# Nanobody substitutions against urease accessory protein UreE

The target is UreE from Pseudomonas putida: MIVLSRRISEPGTRVVSGTVTLDVDSRIKSRLRVTLDDGREAGLMLERGHLLRGGELLADAEGTQLIRVLAAPEAVSTVRCADPHLLARAAYHLGNRHVPLQIEPGLLRFQHDHVLDDMLRGLGLTVEAEQAPFEPEAGAYQSAPHGHSHSHAHGHDHPFVRLPAHS

The starting nanobody, numbered sequentially along its chain, is: EVQLVESGGGVVQPGGSLRLSCAASGFISDFNVMYWYRQAAGIERELIASIFGDKYIKYVDSVKGRFTISRDNSENTMYLQMNSLRAEDTGLYYCASEELDKDSEDFGEPPYWGQGTLVTVSS

The predicted pose of the binder on its target:
């Protein structure tokens, strides 16, 4: 069993020795049992407060394994719109509902939700339900609780809205 | 599902050694992370050592080089070898455990705890 405990920003001459494909719900966890894409079992033992992004590198303590994280395609709603004002209005309404968002030029993406899709269509946007990687923005307004905190408000809080971790 | 019982605490002189044991009853797997915590009087518990699998071992700086965590899965037992003991090592020593799974939530503290064993370092 492999233990991945290090995030690597500069791999140097090391060669990627495997991949792990994870959805966003798994990529926000600091401690998780995973199956690598080649079938090997691994444990993630990472510092709290980081969303693993597609393309990030993980290593064991001895540096014998270098594993690349791949963002799994998952059910998402995607808004493509060239009007930045209309996208800003959409992002405001989704953010007001505490919806984790991927935000890129001309694009918003969130985990598929038919009710939110209809709300956005009512604003005049085109919304596509599709299978795609999901890379939400890190939230700056999430409470900074311990892992046992009960401070999550009102069932509308989403686990992906959190402050960036500071080590 | 997991019950943890510490033993091996006692009174020892500065510079001395103790070996703590944590016996687990119930299911323990390769996906259990095992911990030692300690608590001095009037202070919150602190994590001092962790072990996961056969190669992930971490220590807090104040015990590095003096304490050694180890694990014997055939006996469902974790150990803490404490050498070069100092007065500041006095306290209650707890073992704790969590099991990683594919649906694990990030909790701040492990869900399973022993009752603690007292270590007193005094001349």
């Amino acid at each position: 069993m492999i233990v991945l405990s290090r995030r690597i920003s500069e791999p140097g001459t090391r060669v990627v020795s495997g991949t792990v494909t994870l959805d966003v719900d798994s990529r926000i966890k600091s401690r998780l049992r995973v199956t690598l894409d080649d079938g090997r079992e691994a444990g993630l033992m990472l510092e709290r407060g980081h969303l693993l992004r597609g393309g990030e590198l993980l290593a064991d303590a001895e540096g014998t394994q270098l594993i690349r994280v791949l963002a799994a395609p998952e059910a998402v709603s995607t808004v493509r719109c060239a009007d930045p004002h209309l996208l800003a209005r959409a992002a405001y309404h989704l953010g007001n509902r505490h919806v984790p968002l991927q935000i890129e030029p001309g694009l918003l993406r969130f985990q598929h939700d038919h009710v939110l899709d209809d709300m956005l269509r009512g604003l005049g946007l085109t919304v596509e339900a599709e299978q795609a990687p999901f890379e939400p923005e890190a939230g700056a307004y999430q409470s900074a609780p311990h892992g046992h905190s009960h401070s999550h408000a009102h069932g509308h809080d989403h686990p992906f809205v959190r402050l960036p971790a500071h080590s | 599902e997991v019950q943890l019982v510490e033993s091996g605490g006692g009174v020892v002189q500065p510079g001395g050694s103790l070996r703590l044991s944590c016996a687990a009853s119930g299911f323990i797997s390769d996906f259990n992370v095992m911990y030692w915590y300690r608590q001095a009087a009037g202070i919150e518990r602190e994590l001092i050592a962790s072990i996961f699998g056969d190669k992930y071992i971490k220590y807090v700086d104040s015990v590095k080089g003096r304490f050694t965590i180890s694990r014997d899965n055939s006996e469902n037992t974790m150990y803490l070898q404490m050498n070069s003991l100092r007065a500041e090592d006095t306290g209650l020593y707890y073992c704790a455990s969590e099991e990683l799974d594919k649906d694990s939530e990030d909790f701040g503290e492990p869900p399973y705890w022993g009752q603690g064993t007292l270590v007193t370092v005094s001349s």

Every structure and binding effect described here is computed rather than measured.

1. What does Gly53Phe/Phe107Leu do to the starting binder? Gly53 in CDR2 only grazes the target's Met1, and Phe107 in CDR3 has similarly faint contact with its Arg48. The pair is predicted to destabilize the complex, so the starting design remains the current lead. The mutant has no reliable modelled position on the target, and the effects of the two substitutions cannot be separated.

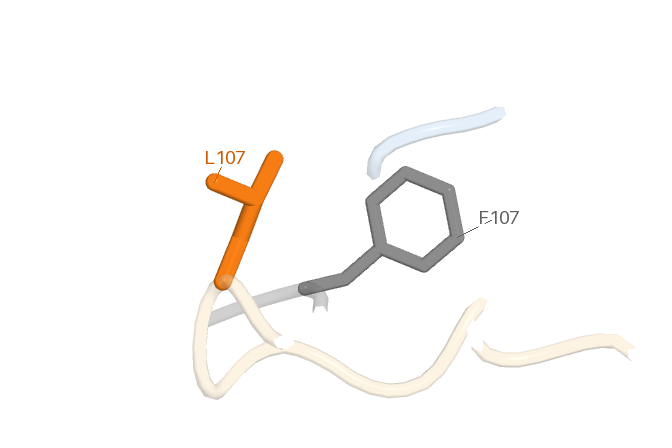
Phe107Leu is shown with the old binder overlaid on the new pose, the old side chain gray and the new orange; target residues, blue in other close-ups, are too distant to draw. Dashes in these pictures mark polar contacts in a single prediction; the text counts only contacts that most of the models share.

2. How does Gly53Leu fare alone? It replaces the same glycine beside the target's Met1. This mutant is also predicted to destabilize the complex and is dropped. Its binding geometry is uncertain, but the position may lack room for a large side chain or need glycine's backbone flexibility.

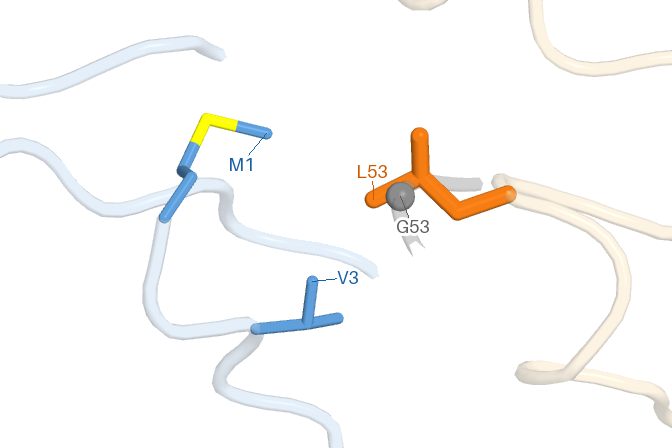
Gly53Leu is shown with target residues Met1 and Val3.

3. What follows from Lys102Trp/Glu109Asp in CDR3? Lys102 brushes the target's Lys29, Leu32, Arg33 and Thr35, while Glu109 has no lasting contact. The prediction is a less stable complex, and neither substitution is kept. Without a dependable structure, the cause stays open.

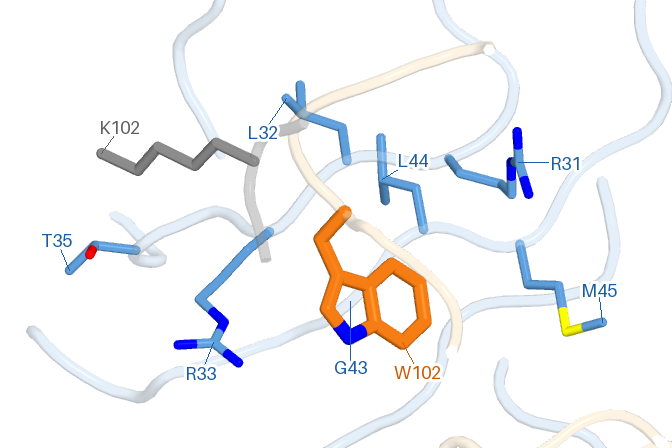
Lys102Trp appears near target residues including Arg31, Leu32, Arg33 and Thr35.

4. What is the effect of Gly108Glu? This CDR3 glycine makes only glancing contact with the target's Arg48. The substitution is predicted to stabilize the complex, and the mutant becomes the current lead. The binder shifts, yet Glu108 still hardly meets Arg48, so direct contacts do not explain the gain. Replacing a flexible glycine may change how the loop sits.

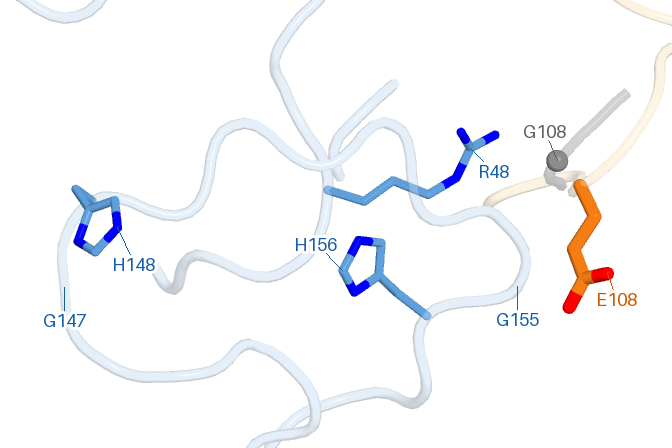
Gly108Glu is drawn with the target's Arg48, Gly147, His148, Gly155 and His156.

5. How does the complex respond to Tyr56Thr/Glu108Trp? Tyr56 in CDR2 lies against the target's strand residues Val3, Ser5 and Met45, and Glu108 skims its Arg48. Together the substitutions are predicted to destabilize the complex greatly, and both are discarded. No trustworthy arrangement emerges. Threonine may be too short to cover the tyrosine's patch, although the tryptophan could also contribute.

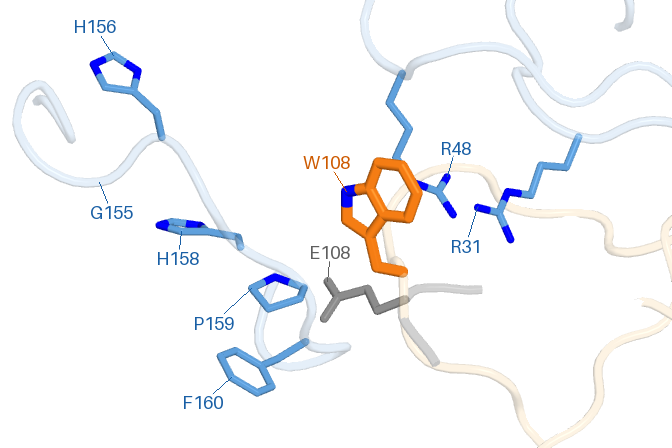
Glu108Trp is shown with target residues including Arg31, Arg48, His156 and Phe160.

6. What happens with Leu100Ile/Phe107Leu? In the current lead's CDR3, Leu100 rests on the target's Arg31, Leu32 and Arg33, and the Phe107 backbone hydrogen-bonds to its Arg48. Predicted stability is about the same, so the lead stands. Both new residues keep those interactions, though the binder moves and its Val33 leaves the target's Met45. Isoleucine probably fills a similar space, and a backbone bond need not depend on an aromatic side chain.

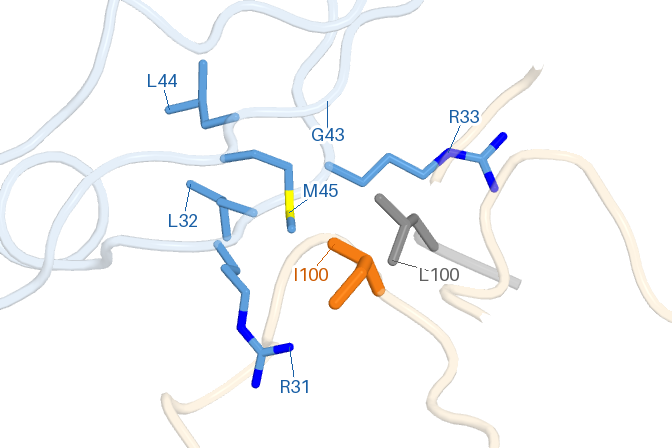
Leu100Ile is drawn with the target's Arg31 to Arg33 and Gly43 to Met45.

7. What about Leu100Trp? A large indole replaces the leucine lying along the target's Arg31, Leu32 and Arg33. The mutant is predicted to destabilize the complex severely, and Leu100 stays. The binder cannot be placed with confidence. Since isoleucine is tolerated, the likely problem is too much bulk for a site suited to a medium aliphatic group.

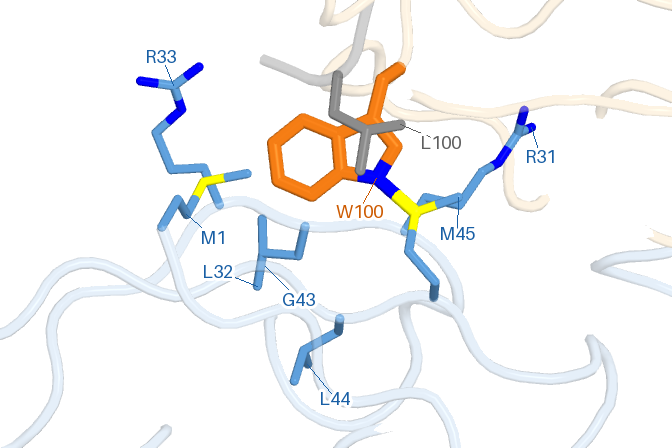
Leu100Trp appears with the target's Met1, Arg31 to Arg33 and Gly43 to Met45.

8. What does the added hydroxyl of Phe31Tyr do? Phe31 in CDR1 sits against the target's Met1, Arg33 and Glu41. The complex is predicted to be about as stable as before, and phenylalanine is retained. In a shifted pose, Tyr31 keeps Met1 and Arg33 but loses Glu41. The shared aromatic ring probably does most of the work.

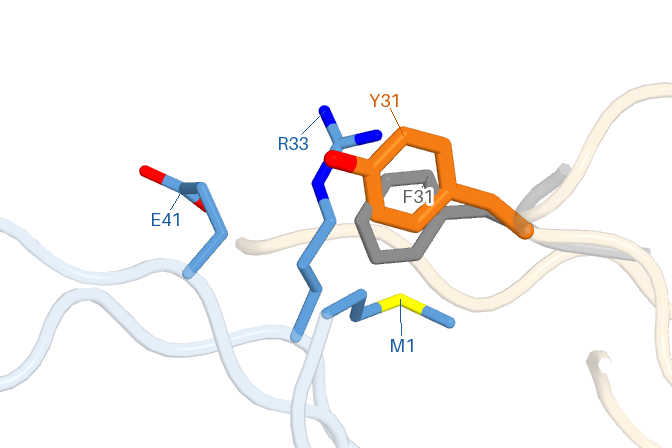
Phe31Tyr is shown with the target's Met1, Arg33 and Glu41, with the old binder overlaid on the new pose.

9. How does Tyr56Leu compare with the current lead? The tyrosine covers the target's Val3, Ser5 and Met45. This substitution leaves predicted stability essentially unchanged and is not adopted. Leu56 covers the same residues, suggesting that this patch needs hydrophobic bulk more than a ring or hydroxyl. Elsewhere, binder Lys55 loses its salt bridge to target Glu62, while binder Asp106 gains one to target Arg31.

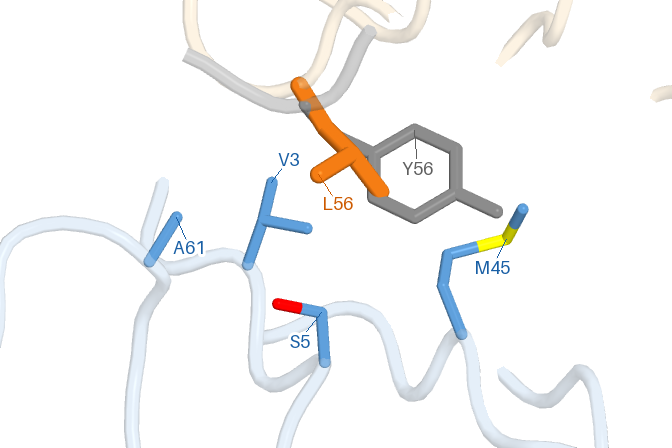
Tyr56Leu is drawn with the target's Val3, Ser5, Met45 and Ala61.

10. What comes of Lys55Thr/Glu105Pro? Lys55 in CDR2 leans on the target's Glu62 and forms a salt bridge with it, whereas Glu105 in CDR3 has no steady partner on the target. The pair is predicted to stabilize the complex, and both join Glu108 in the current lead. The binder repositions, with Thr55 just grazing the target's Val3 and Glu62 and Pro105 making no lasting contact. The salt bridge thus appears dispensable. Proline may stiffen CDR3 usefully, but neither substitution can be credited alone.

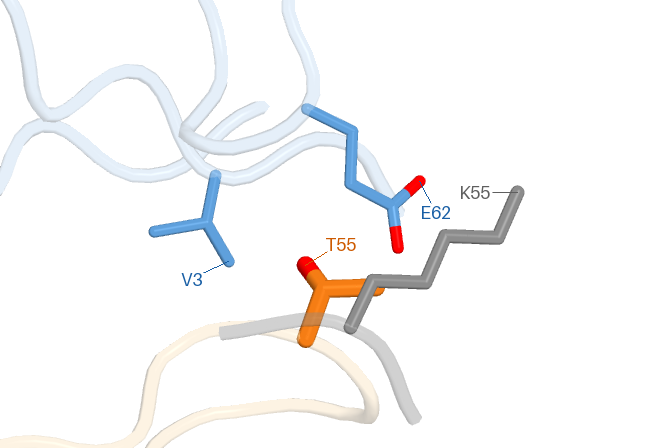
Lys55Thr is shown beside the target's Val3 and Glu62.

11. Does Phe107Val change anything? Phe107 holds the target's Arg48 through a backbone hydrogen bond. Little difference in stability is predicted, and the current lead is unchanged. Val107 preserves the bond despite some movement of the binder, which again suggests that the main chain matters more than the side chain here.

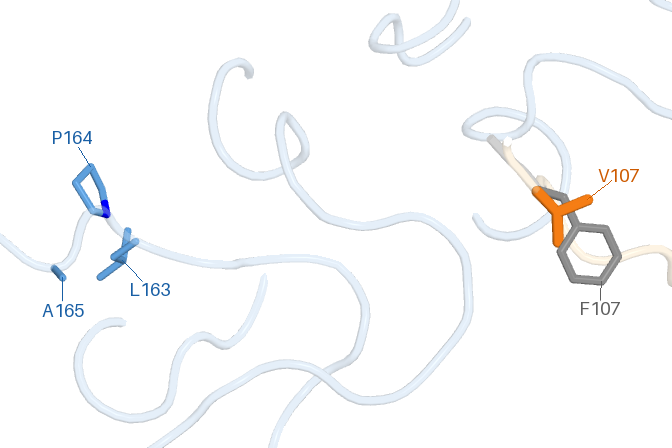
Phe107Val appears with the target's Leu163, Pro164 and Ala165.

12. What is the result of Phe31Asp/Phe52Trp? Phe31 contacts the target's Met1, Arg33 and Glu41, and Phe52 in CDR2 covers its Met1, Val3, Gly43 and Met45. A large destabilization is predicted, so the pair is rejected. The pose changes, and Asp31 trades the ring's packing for a salt bridge to Arg33. Trp52 keeps the old contacts and adds Arg33. Lost packing at position 31 is a plausible cause, though the larger ring at 52 may share the blame.

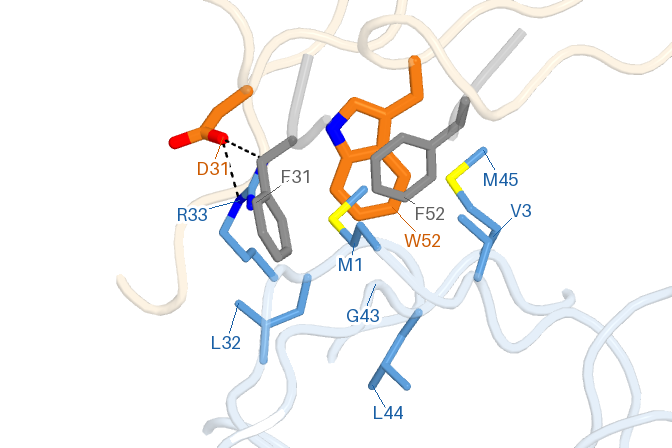
Phe31Asp/Phe52Trp is shown with target residues including Met1, Val3, Arg33 and Met45.

13. How does Ile28Thr affect the complex? Ile28 lies in CDR1 and has no persistent contact with the target. The mutant is predicted to stabilize the complex and takes over as the current lead. Thr28 makes no steady contact either, but the binder settles differently, bringing its Phe31 onto target Gly43 and its Thr55 onto target Glu62. The benefit is probably indirect, perhaps through the way CDR1 presents Phe31.

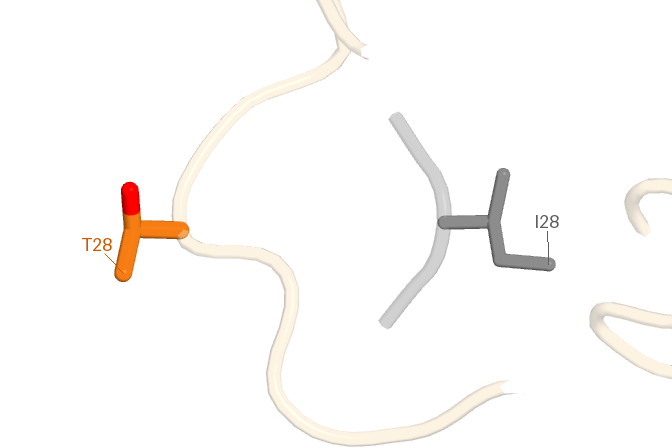
Ile28Thr is shown with the old binder overlaid on the new pose and no target residue near enough to draw.

14. What does Glu108Tyr bring? Glu108 has only marginal contact with the target's Arg48. The mutant is predicted neither to stabilize nor to destabilize the complex appreciably, so glutamate stays. Tyr108 lies against the target's Arg48, His148 and Arg162, hydrogen-bonds to His148, and uses its backbone to bond with Arg48 and target Leu163. Meanwhile, binder Asp106 loses its salt bridge to Arg48, which may cancel the gains.

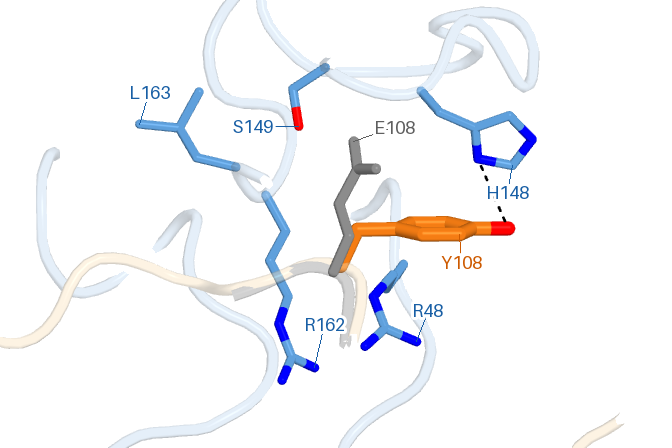
Glu108Tyr is drawn with the target's Arg48, His148, Ser149, Arg162 and Leu163.

15. What does Phe31Asp do by itself? The ring now spans the target's Met1, Arg33, Glu41, Ala42 and Gly43. Its replacement is predicted to destabilize the complex strongly and is not carried forward. Asp31 touches only Arg33, forming a salt bridge, and binder Asp101 loses its backbone hydrogen bond to that arginine. A charge pair apparently cannot make up for the broad coverage of an aromatic ring.

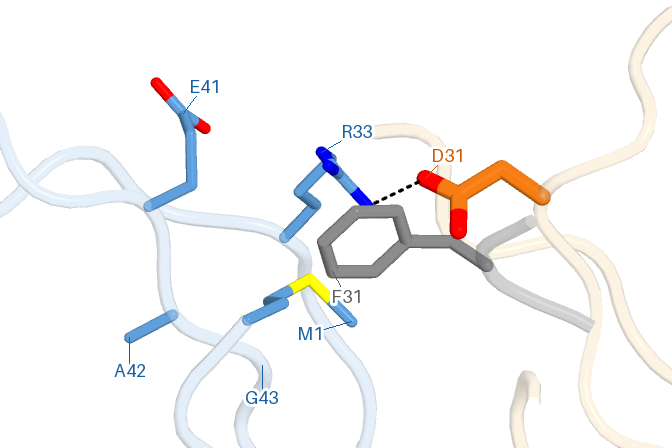
Phe31Asp appears with the target's Met1, Arg33, Glu41, Ala42 and Gly43.

16. How does Ser104Trp fare? Ser104 in CDR3 makes a backbone hydrogen bond to the target's Lys29. The complex is predicted to lose stability, so serine remains. Trp104 keeps the bond, but binder Asp106 stops packing against target Lys29 and Ser30, and the backbone pairing with target Arg33 passes from binder Asp101 to Leu100. The bulky side chain may be distorting the loop.

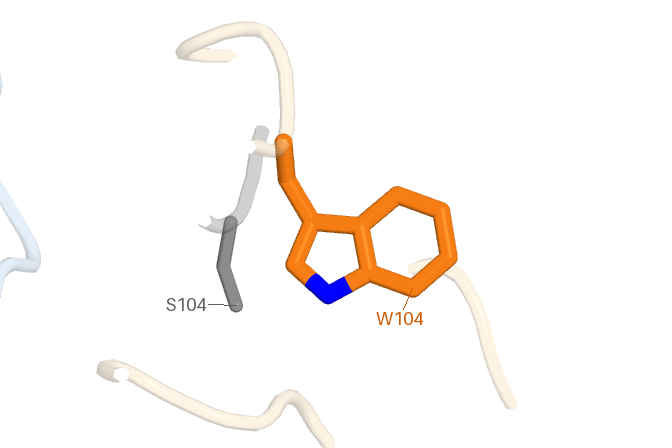
Ser104Trp is shown with no target residue within drawing distance.

17. What happens when the current lead takes Phe31Tyr/Phe107Pro? Phe31 covers the target's Met1, Arg33 and Glu41 to Gly43, while the Phe107 backbone bonds to its Arg48. Predicted stability holds about level, and the pair is set aside. Tyr31 keeps all the packing and adds a hydrogen bond to the Glu41 backbone, and Pro107 retains the bond to Arg48. The features that seem to matter, a ring at 31 and a backbone acceptor at 107, both survive.

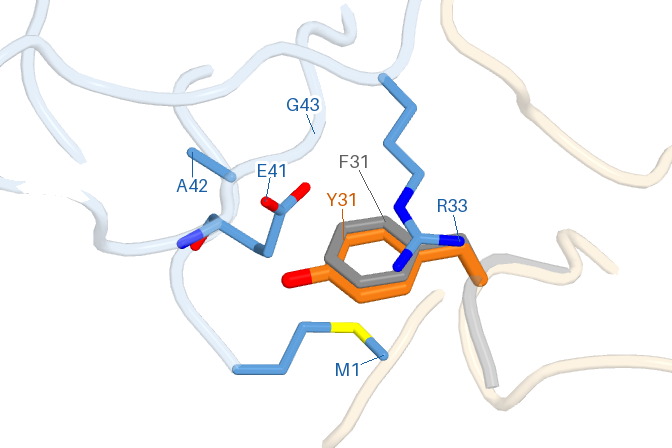
Phe31Tyr is drawn among the target's Met1, Arg33, Glu41, Ala42 and Gly43.

18. What is the effect of Pro110Val? This CDR3 proline has no sustained contact with the target. Valine is predicted to destabilize the complex, and proline is kept. Val110 also lacks steady contact, but the binder shifts and its Asp101 loses the backbone bond to target Arg33. Proline's rigidity may help hold the loop in register.

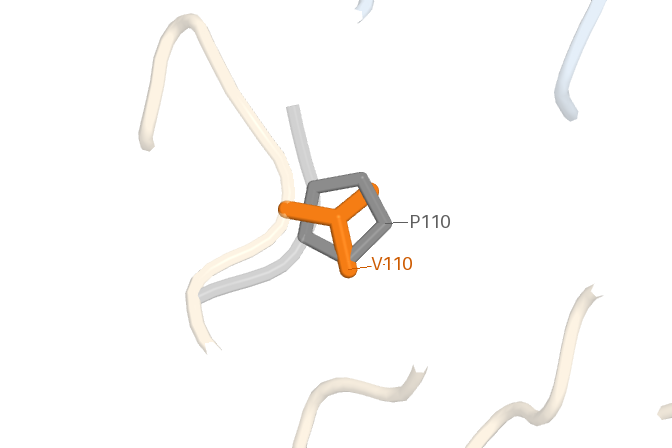
Pro110Val is shown with the old binder overlaid on the new pose and no target residue close enough to include.

19. How does Glu108Trp behave alone? The glutamate sits at the fringe of the target's Arg48. This substitution is predicted to destabilize the complex, leaving the current lead in place. Trp108 rests against the target's Arg48, His148, Gly155 and His156, and binder Asp106 gains hydrogen bonds to target His158. These added contacts do not explain the loss, but as with tyrosine, reaching the target's histidine-rich tail brings no predicted advantage.

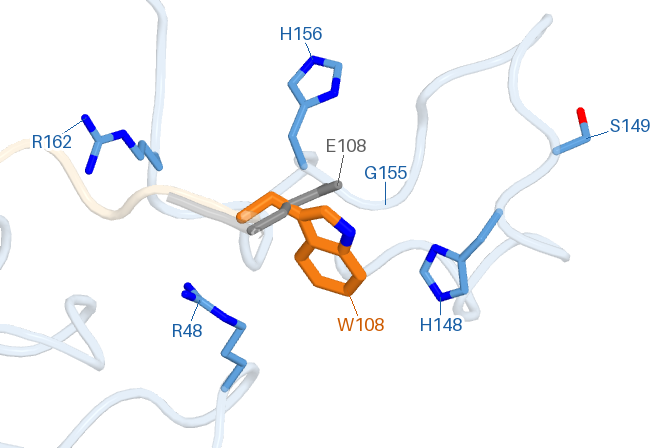
Glu108Trp appears with target residues including Arg48, His148, Gly155 and His156.

The best design overall is mutant 13, which carries Ile28Thr/Lys55Thr/Glu105Pro/Gly108Glu and is predicted to form a far more stable complex than the starting binder. Its sequence is: EVQLVESGGGVVQPGGSLRLSCAASGFTSDFNVMYWYRQAAGIERELIASIFGDTYIKYVDSVKGRFTISRDNSENTMYLQMNSLRAEDTGLYYCASEELDKDSPDFEEPPYWGQGTLVTVSS

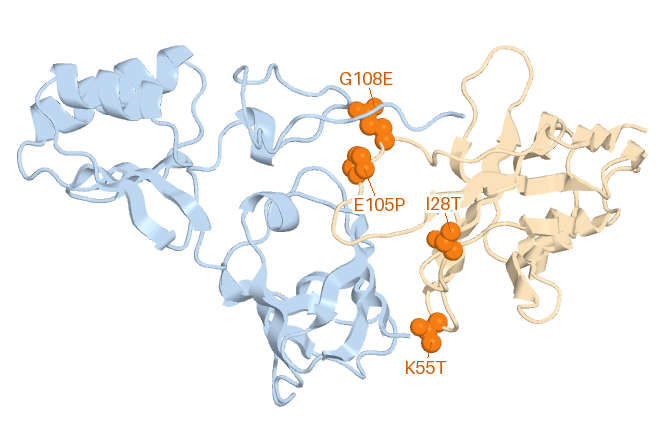
The whole final complex is shown with the target pale blue, the binder pale orange and the side chains that differ from the start as orange spheres.

Against UreE, the predictions favor hydrophobic cover from CDR1 and CDR2. Binder position 31 needs an aromatic ring, phenylalanine or tyrosine, over the target's Met1, Arg33 and Glu41 to Gly43. The binder's Val33, Phe52 and Tyr56 gather around target Met45, with the two rings also covering target Val3, and leucine serves about as well at 56.

In CDR3, they favor leucine or isoleucine at 100, against the target's Arg31 to Arg33, with polar interactions around it. In the confidently modelled final interface, binder Glu98 and Asp106 form salt bridges with target Arg31 and Arg48 respectively, and Asp106 also hydrogen-bonds to target Ser30 and Arg31, although neither acid is varied here. The backbones of binder Asp101, Ser104 and Phe107 bond to target Arg33, Lys29 and Arg48 respectively, and position 107 accepts several side chains.

At the binder's margins, the predictions favor Thr28, Glu108 and the Thr55/Pro105 pair, despite their sparse direct contacts. They argue against large side chains at 53, tryptophan at 100, 104 or 108, aspartate at 31 and valine in place of Pro110. Preserving the central packing and the shape of CDR3 appears to count for more than adding contacts.